Biochemist: The target is a bacterial transmembrane protein, with this sequence: MKGFFETFFIFFIYFFYILWQLPQFMVGLFVWIFCKLTGRLTGSDFGTACYWTSRSGLSLTSFFVFVNEMCSDKTFMHERGHVKQSIYLGWLYLPVIGVPSIIWAGLRRLGLFAGRSYYSFYTESWADRLGGVKR

The starting design is a 76-residue minibinder: QSIEDFIRELIEILREAENGGDEALVRHKLHKLAKKIERFLNGEDPNPVVDPPPDGMDEFQLLLFLLFFHFFLGPQ

The predicted pose of the binder on its target:
Amino acid sequence: MKGFFETFFIFFIYFFYILWQLPQFMVGLFVWIFCKLTGRLTGSDFGTACYWTSRSGLSLTSFFVFVNEMCSDKTFMHERGHVKQSIYLGWLYLPVIGVPSIIWAGLRRLGLFAGRSYYSFYTESWADRLGGVKR
Amino acid sequence: QSIEDFIRELIEILREAENGGDEALVRHKLHKLAKKIERFLNGEDPNPVVDPPPDGMDEFQLLLFLLFFHFFLGPQ
């Protein structure tokens, strides 16, 4: 049956897609489960977004894009830029993008670097370029 | 805010989809429009824009990252 071979090939592609991004995929799954169990999801479409109550965005593969359901188009496409970083970097996404971005945001929350835009740090500016975001 | 405004917005989103717009963005715009209409029908503000704070992280995301670092990276 033609449909059987096409379905098998599609599963094979998704298997390697997930394997290439396995660390962030597992983190995304745990975050999704935590948010589901604590009532913080307002909707999920794994092809689009996991909508949550937070104002912030978090991208952990194309399956786990967490944004507010009322976020701006710029915020949404910025997170789609992070999805491209995950695809390009694979297992390196978390150490090269994820952790530095969290540290950057944490330092800014403590009041450091107030004279710079949040989106000027390389993790965020590269996501903007990949998402086609103009500020 | 009127029903005509929502219809015009829907038409714009549909034209974006027809013209090869990003599928995920189109789906997000449609989700957001449906929520705007629901809020309008419930007598609420239909257009709250809820974007990240200037430092990039709200209190929930901070809590989530602190719990992650405590649980997975803090073996003490």

Structural biologist: All structures and binding outcomes here are computed predictions, not measurements.

Biochemist: Is the D58I variant predicted to bind less well than the starting design?

Structural biologist: Yes, less well. In the binder's loop, D58 hydrogen-bonds to target S54 and S56 and to the backbone of R55. Isoleucine has no polar side-chain atoms and only grazes S56, and binder M57 and Q61 lose contacts too. The aspartate probably anchors this stretch.

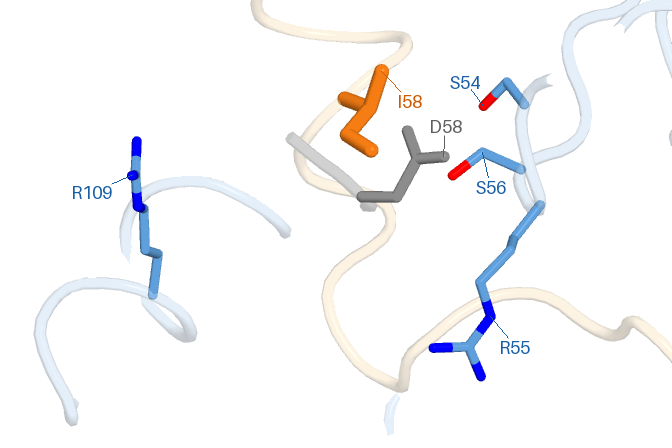
D58I near target S54, R55 and S56, with the old side chain gray, the new one orange and target residues blue. Each close-up shows one of several predicted models, with close polar atoms joined by dashes; some don't hold up in repeat predictions, and the text doesn't count them.

Biochemist: Any predicted binding penalty from K29Y?

Structural biologist: Yes, a large one. K29, in the binder's second helix, forms a salt bridge with target D73, which tyrosine merely touches. Binder A24 and L25 also lose packing against target F76, D73 and M77, suggesting that the bulky ring disturbs how the helix sits.

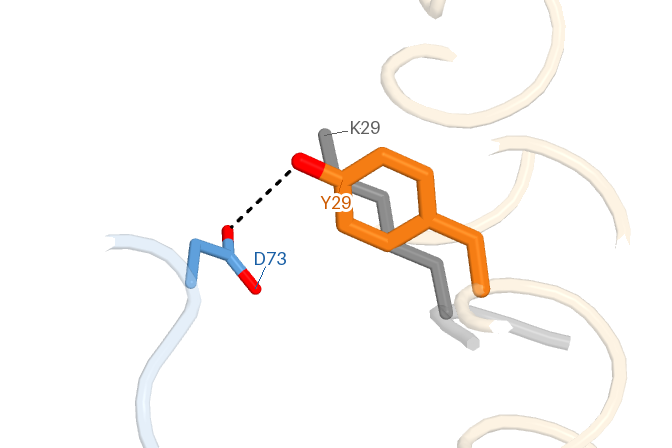
K29Y beside target D73.

Biochemist: Is a variant with K29F and F65M expected to bind more tightly than the best design so far?

Structural biologist: No, predicted binding is much weaker. Phenylalanine brings the same losses along the second helix as tyrosine. In the third helix, M65 keeps the contact with target I102 but loses L58. The aromatic at 29 is the likelier culprit, though F65M may contribute.

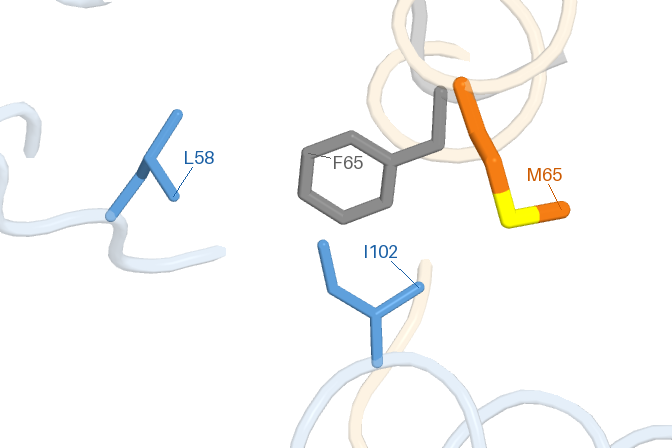
F65M with target L58 and I102.

Biochemist: What is the expected outcome of K35F with Q61T?

Structural biologist: Binding is likely impaired. In the second helix, F35 still touches target E69 and adds M70, but lacks a charge to complement the glutamate. In the third, the shorter T61 hydrogen-bonds to target S54 and S56 but loses glutamine's bond to the G57 backbone. Either edit could be responsible.

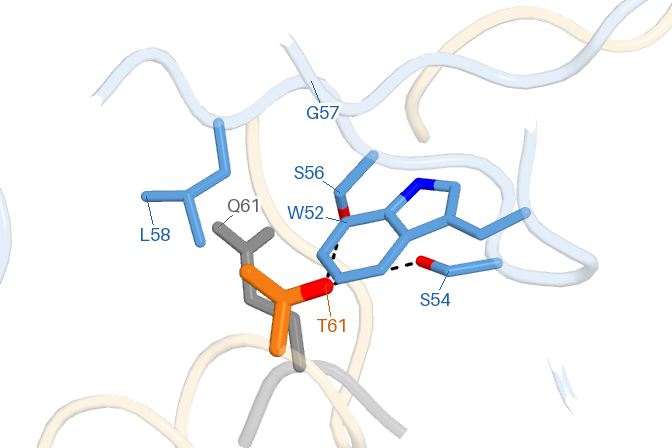
Q61T near target S54, S56 and G57.

Biochemist: Where does D55A stand in predicted binding against the best design so far?

Structural biologist: About level, so it is not kept. Binder D55, in the loop, lies against target R108 and R109 and forms a salt bridge with R109. Alanine retains both contacts without the charge, so that bridge seems to add little.

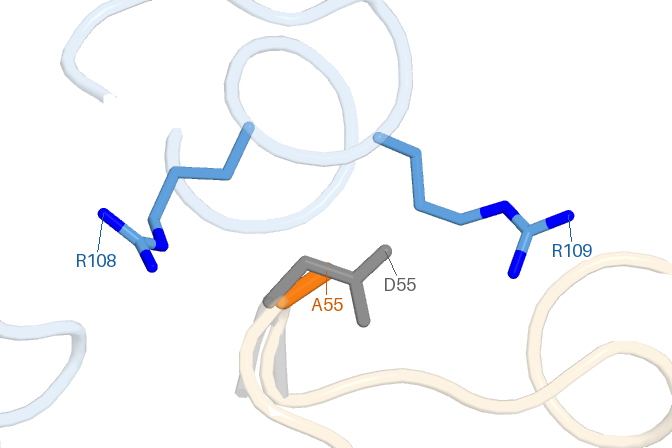
D55A beside target R108 and R109.

Biochemist: In the model, does L25M tighten or loosen the complex?

Structural biologist: Neither, and leucine stays. Both hydrophobic side chains reach from the second helix to target D73, F76 and M77. Binder H28 loses a hydrogen bond and K29 its salt bridge without evident cost, which suggests that losing this bridge cannot alone explain the aromatic results at 29.

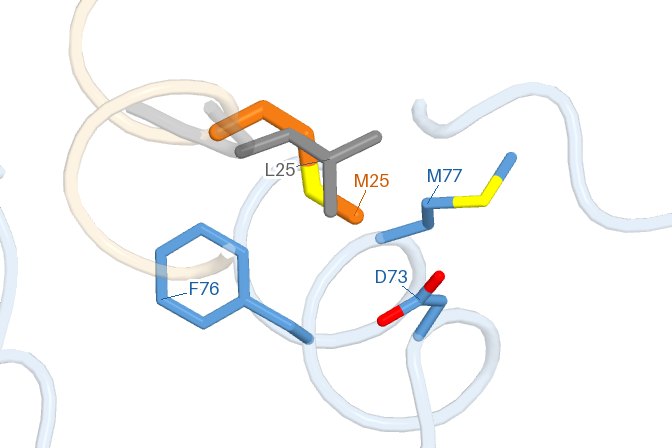
L25M against target D73, F76 and M77.

Biochemist: Is H28E predicted to bind less well than the best design so far?

Structural biologist: Yes, far less well. Binder H28 sits against target Y51 and F76, hydrogen-bonding to Y51 and the C71 backbone. Glutamate keeps the aromatic contacts and the Y51 bond, but has no donor for a backbone carbonyl and loses C71. Binder A24, L25 and K29 also shed contacts. A negative charge probably fits poorly in this snug site.

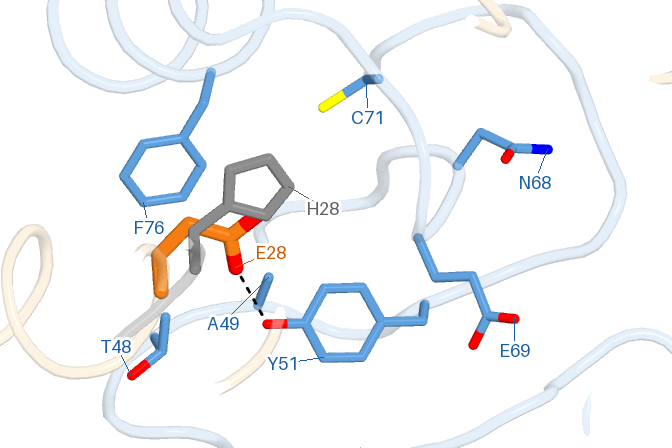
H28E among target Y51, C71 and F76.

Biochemist: Any modelled penalty from R27H with L62I?

Structural biologist: None, and no bonus either, so neither is kept. In the second helix, H27 preserves arginine's contact with target T48 and adds a hydrogen bond. In the third, I62 touches target R109 as leucine does. An extra hydrogen bond need not pay, perhaps because water satisfies those groups equally well.

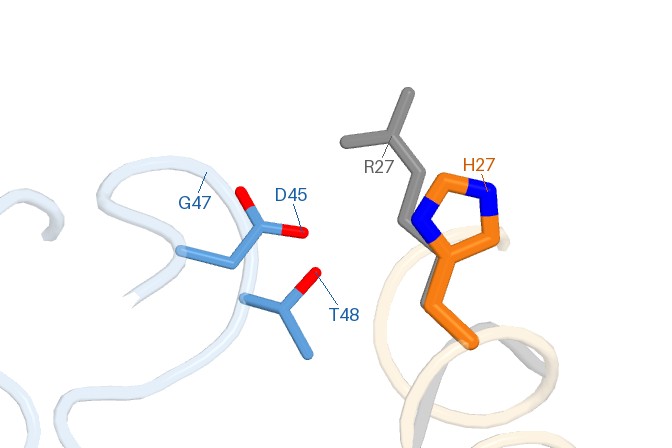
R27H near target T48.

Biochemist: Should we expect M57E to bind more tightly?

Structural biologist: No, predicted binding is weaker. Binder M57, in the loop, rests on target A105 while its backbone hydrogen-bonds to R109. Glutamate trades both for a salt bridge with R109, and binder F60 and L62 each lose a contact. Nonpolar packing seems more valuable here than a charge pair.

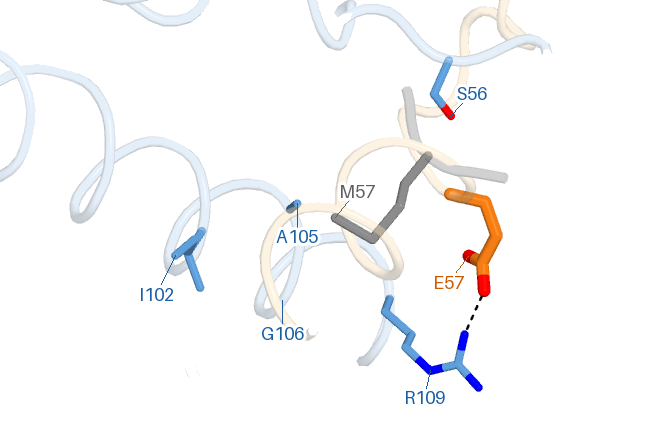
M57E near target A105 and R109.

Biochemist: What is the expected outcome of K32R with F60E?

Structural biologist: Binding is likely improved, and this becomes the best design so far. In the second helix, R32 repeats lysine's contacts with target M70, the C71 backbone and D73. In the third, E60 gives up phenylalanine's packing on target F34, C35 and W52, but forms a salt bridge with R40 and hydrogen bonds to T53 and the S54 backbone. Those polar partners plausibly explain the gain, although neither edit is tested alone.

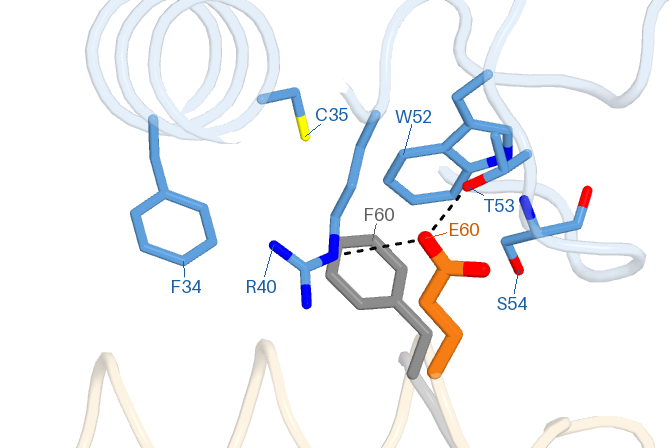
F60E with target R40, W52, T53 and S54.

Biochemist: Where do the predictions place L64F with F68D against that new best design?

Structural biologist: Behind it. Both lie in the third helix. F64 retains target F34 and reaches V31 and C35, but loses W52. Binder F68 covers target V27, F30 and V31, whereas aspartate makes no lasting contact. Putting a charge opposite that greasy surface is a likely cost, though L64F may share the blame.

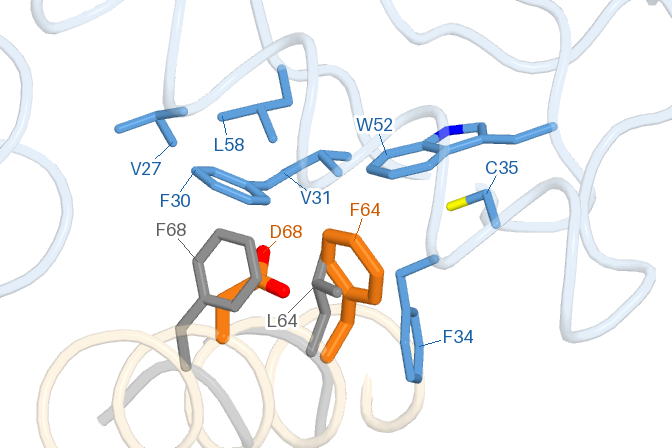
L64F and F68D near target V27, F30, V31, F34 and W52.

Biochemist: Does D58F tighten or loosen the modelled complex?

Structural biologist: It loosens it. The ring finds no stable partner, aspartate's bonds to target S54, R55 and S56 vanish, and binder D55 loses target R108 and R109. As with isoleucine, a hydrophobic side chain apparently cannot replace this polar network.

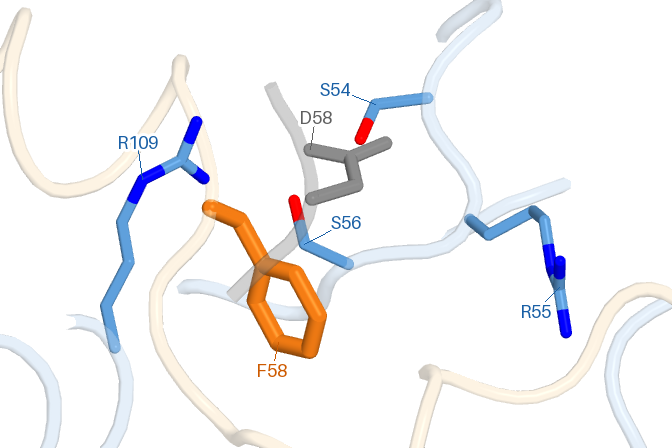
D58F near target S54, R55 and S56.

Biochemist: Is K29E with D51P predicted to bind less well than the best design so far?

Structural biologist: Yes, less well. E29 replaces the salt bridge to target D73 with a like charge. In the loop, binder D51 hydrogen-bonds to target R55, S72 and T75, whereas proline only touches R55, and neighboring loop contacts rearrange. Both changes look unfavorable, and this variant cannot separate them.

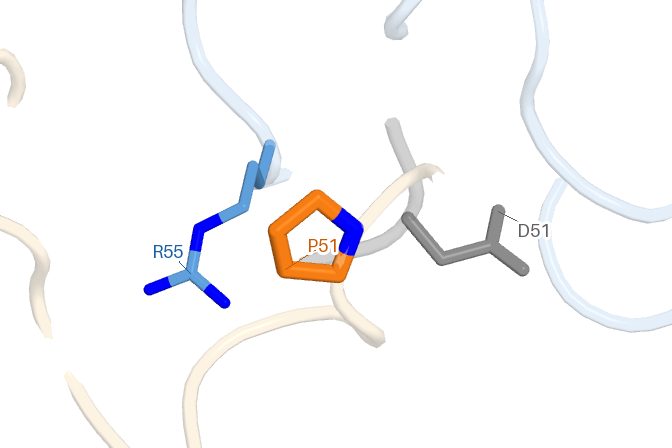
D51P near target R55, with the old binder laid onto the new pose.

Biochemist: Any predicted penalty from K35R with G56I?

Structural biologist: Yes, there is a penalty. Binder R35 keeps lysine's salt bridge to target E69 and its contact with M70. In the loop, I56 keeps glycine's backbone bond to target S56, but binder P54, D55 and D58 each lose an interaction. A branched residue may distort a turn that suits glycine, though the direct contacts don't settle it.

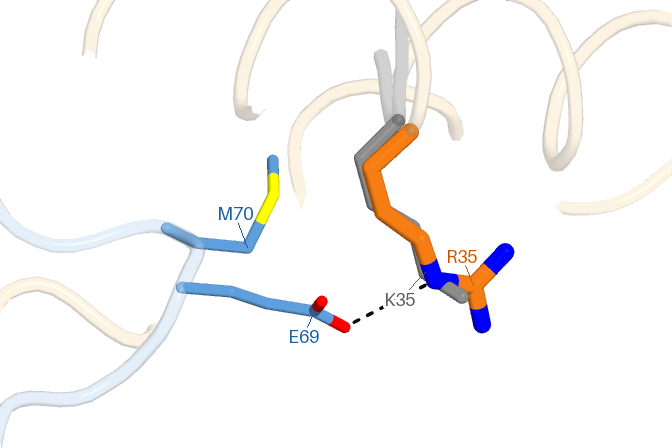
K35R beside target E69 and M70.

Biochemist: Is K29E with K36D expected to bind more tightly than the best design so far?

Structural biologist: No, predicted binding is essentially unchanged, and neither is kept. E29 again sits near target D73, while binder position 36 only brushes target M70 with either side chain. So the charge reversal at 29 can be tolerated, which points to D51P as the likelier problem in the earlier pairing.

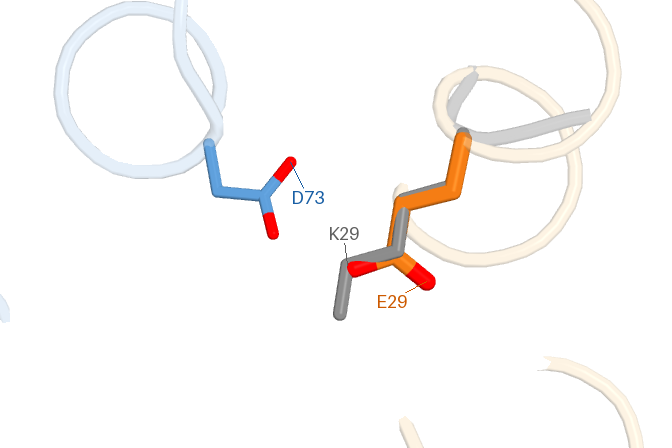
K29E beside target D73.

Biochemist: What binding outcome is expected from A34R with D55N?

Structural biologist: Likely comparable, so the best design so far stands. Binder position 34, in the second helix, makes no persistent target contact either way. N55 stays against target R108 and R109 without the salt bridge, echoing the alanine result.

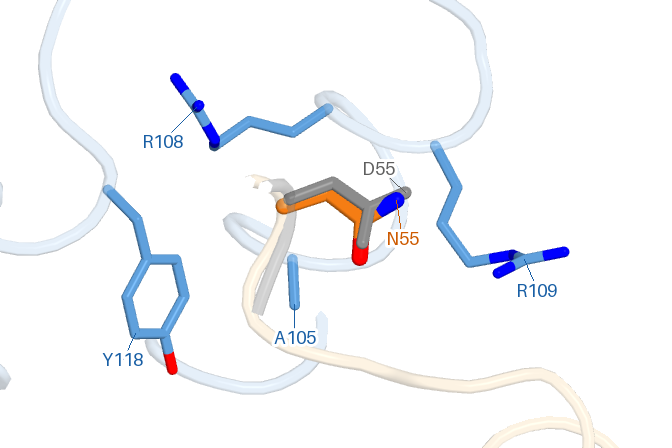
D55N near target R108 and R109.

Biochemist: Where does P48V stand in predicted binding?

Structural biologist: Ahead, and it is carried forward. In the binder's loop, P48 rests against target M70, which valine scarcely reaches, so the contacts don't explain the gain. Removing proline's backbone constraint might let the loop settle better, but that is conjecture.

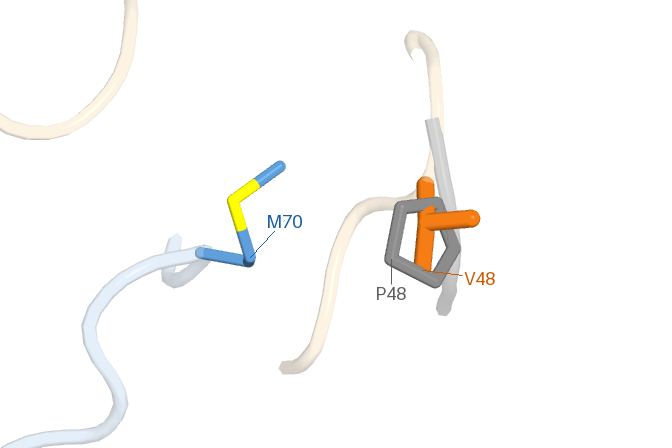
P48V near target M70.

Biochemist: In the model, does L25F with E60M tighten or loosen the complex?

Structural biologist: It loosens it. F25 touches the same target residues as leucine, but binder H28, K29 and H31 each lose an interaction. M60 lies against target R40, W52 and S54 without glutamate's salt bridge or hydrogen bonds. That fits a polar preference at 60, though crowding at 25 could also matter.

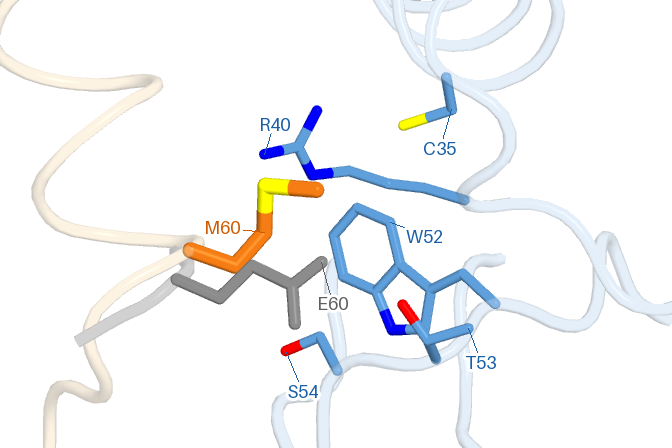
E60M with target R40, W52, T53 and S54.

Biochemist: Which design is best overall?

Structural biologist: The one carrying K32R, P48V and F60E, which has a confidently modelled interface and is predicted to bind better than the start: QSIEDFIRELIEILREAENGGDEALVRHKLHRLAKKIERFLNGEDPNVVVDPPPDGMDEEQLLLFLLFFHFFLGPQ

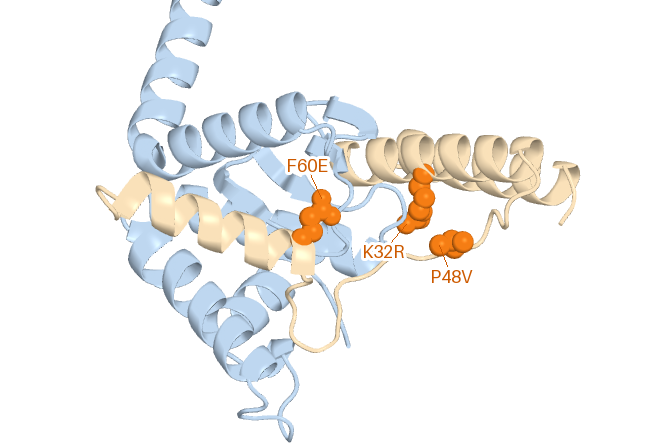
The final complex, with the target pale blue, the binder pale orange and side chains that differ from the start as orange spheres.

Biochemist: What does this target want from a binder?

Structural biologist: Along the binder's second helix, the predictions favor histidine at 28 against target Y51, C71 and F76, leucine or methionine at 25, and a positive residue at 32 facing target D73.

In the loop, they favor aspartate at 58 for target S54, R55 and S56, methionine at 57 against target A105, and valine over proline at 48. Aspartate at 51, bonding to target S72 and T75, and glycine at 56 also seem worth keeping, though that evidence comes from paired edits.

With the same caveat, they favor glutamate at 60 in the third helix, facing target R40, followed by hydrophobic residues at 64, 65 and 68 covering the target's nonpolar surface, including F30, F34 and I102.

Binder positions 27, 34, 36, 55 and 62 tolerate the changes tried. The predictions argue against aromatics at 29, acids at 28 and 57 and probably 68, and hydrophobic replacements at 58.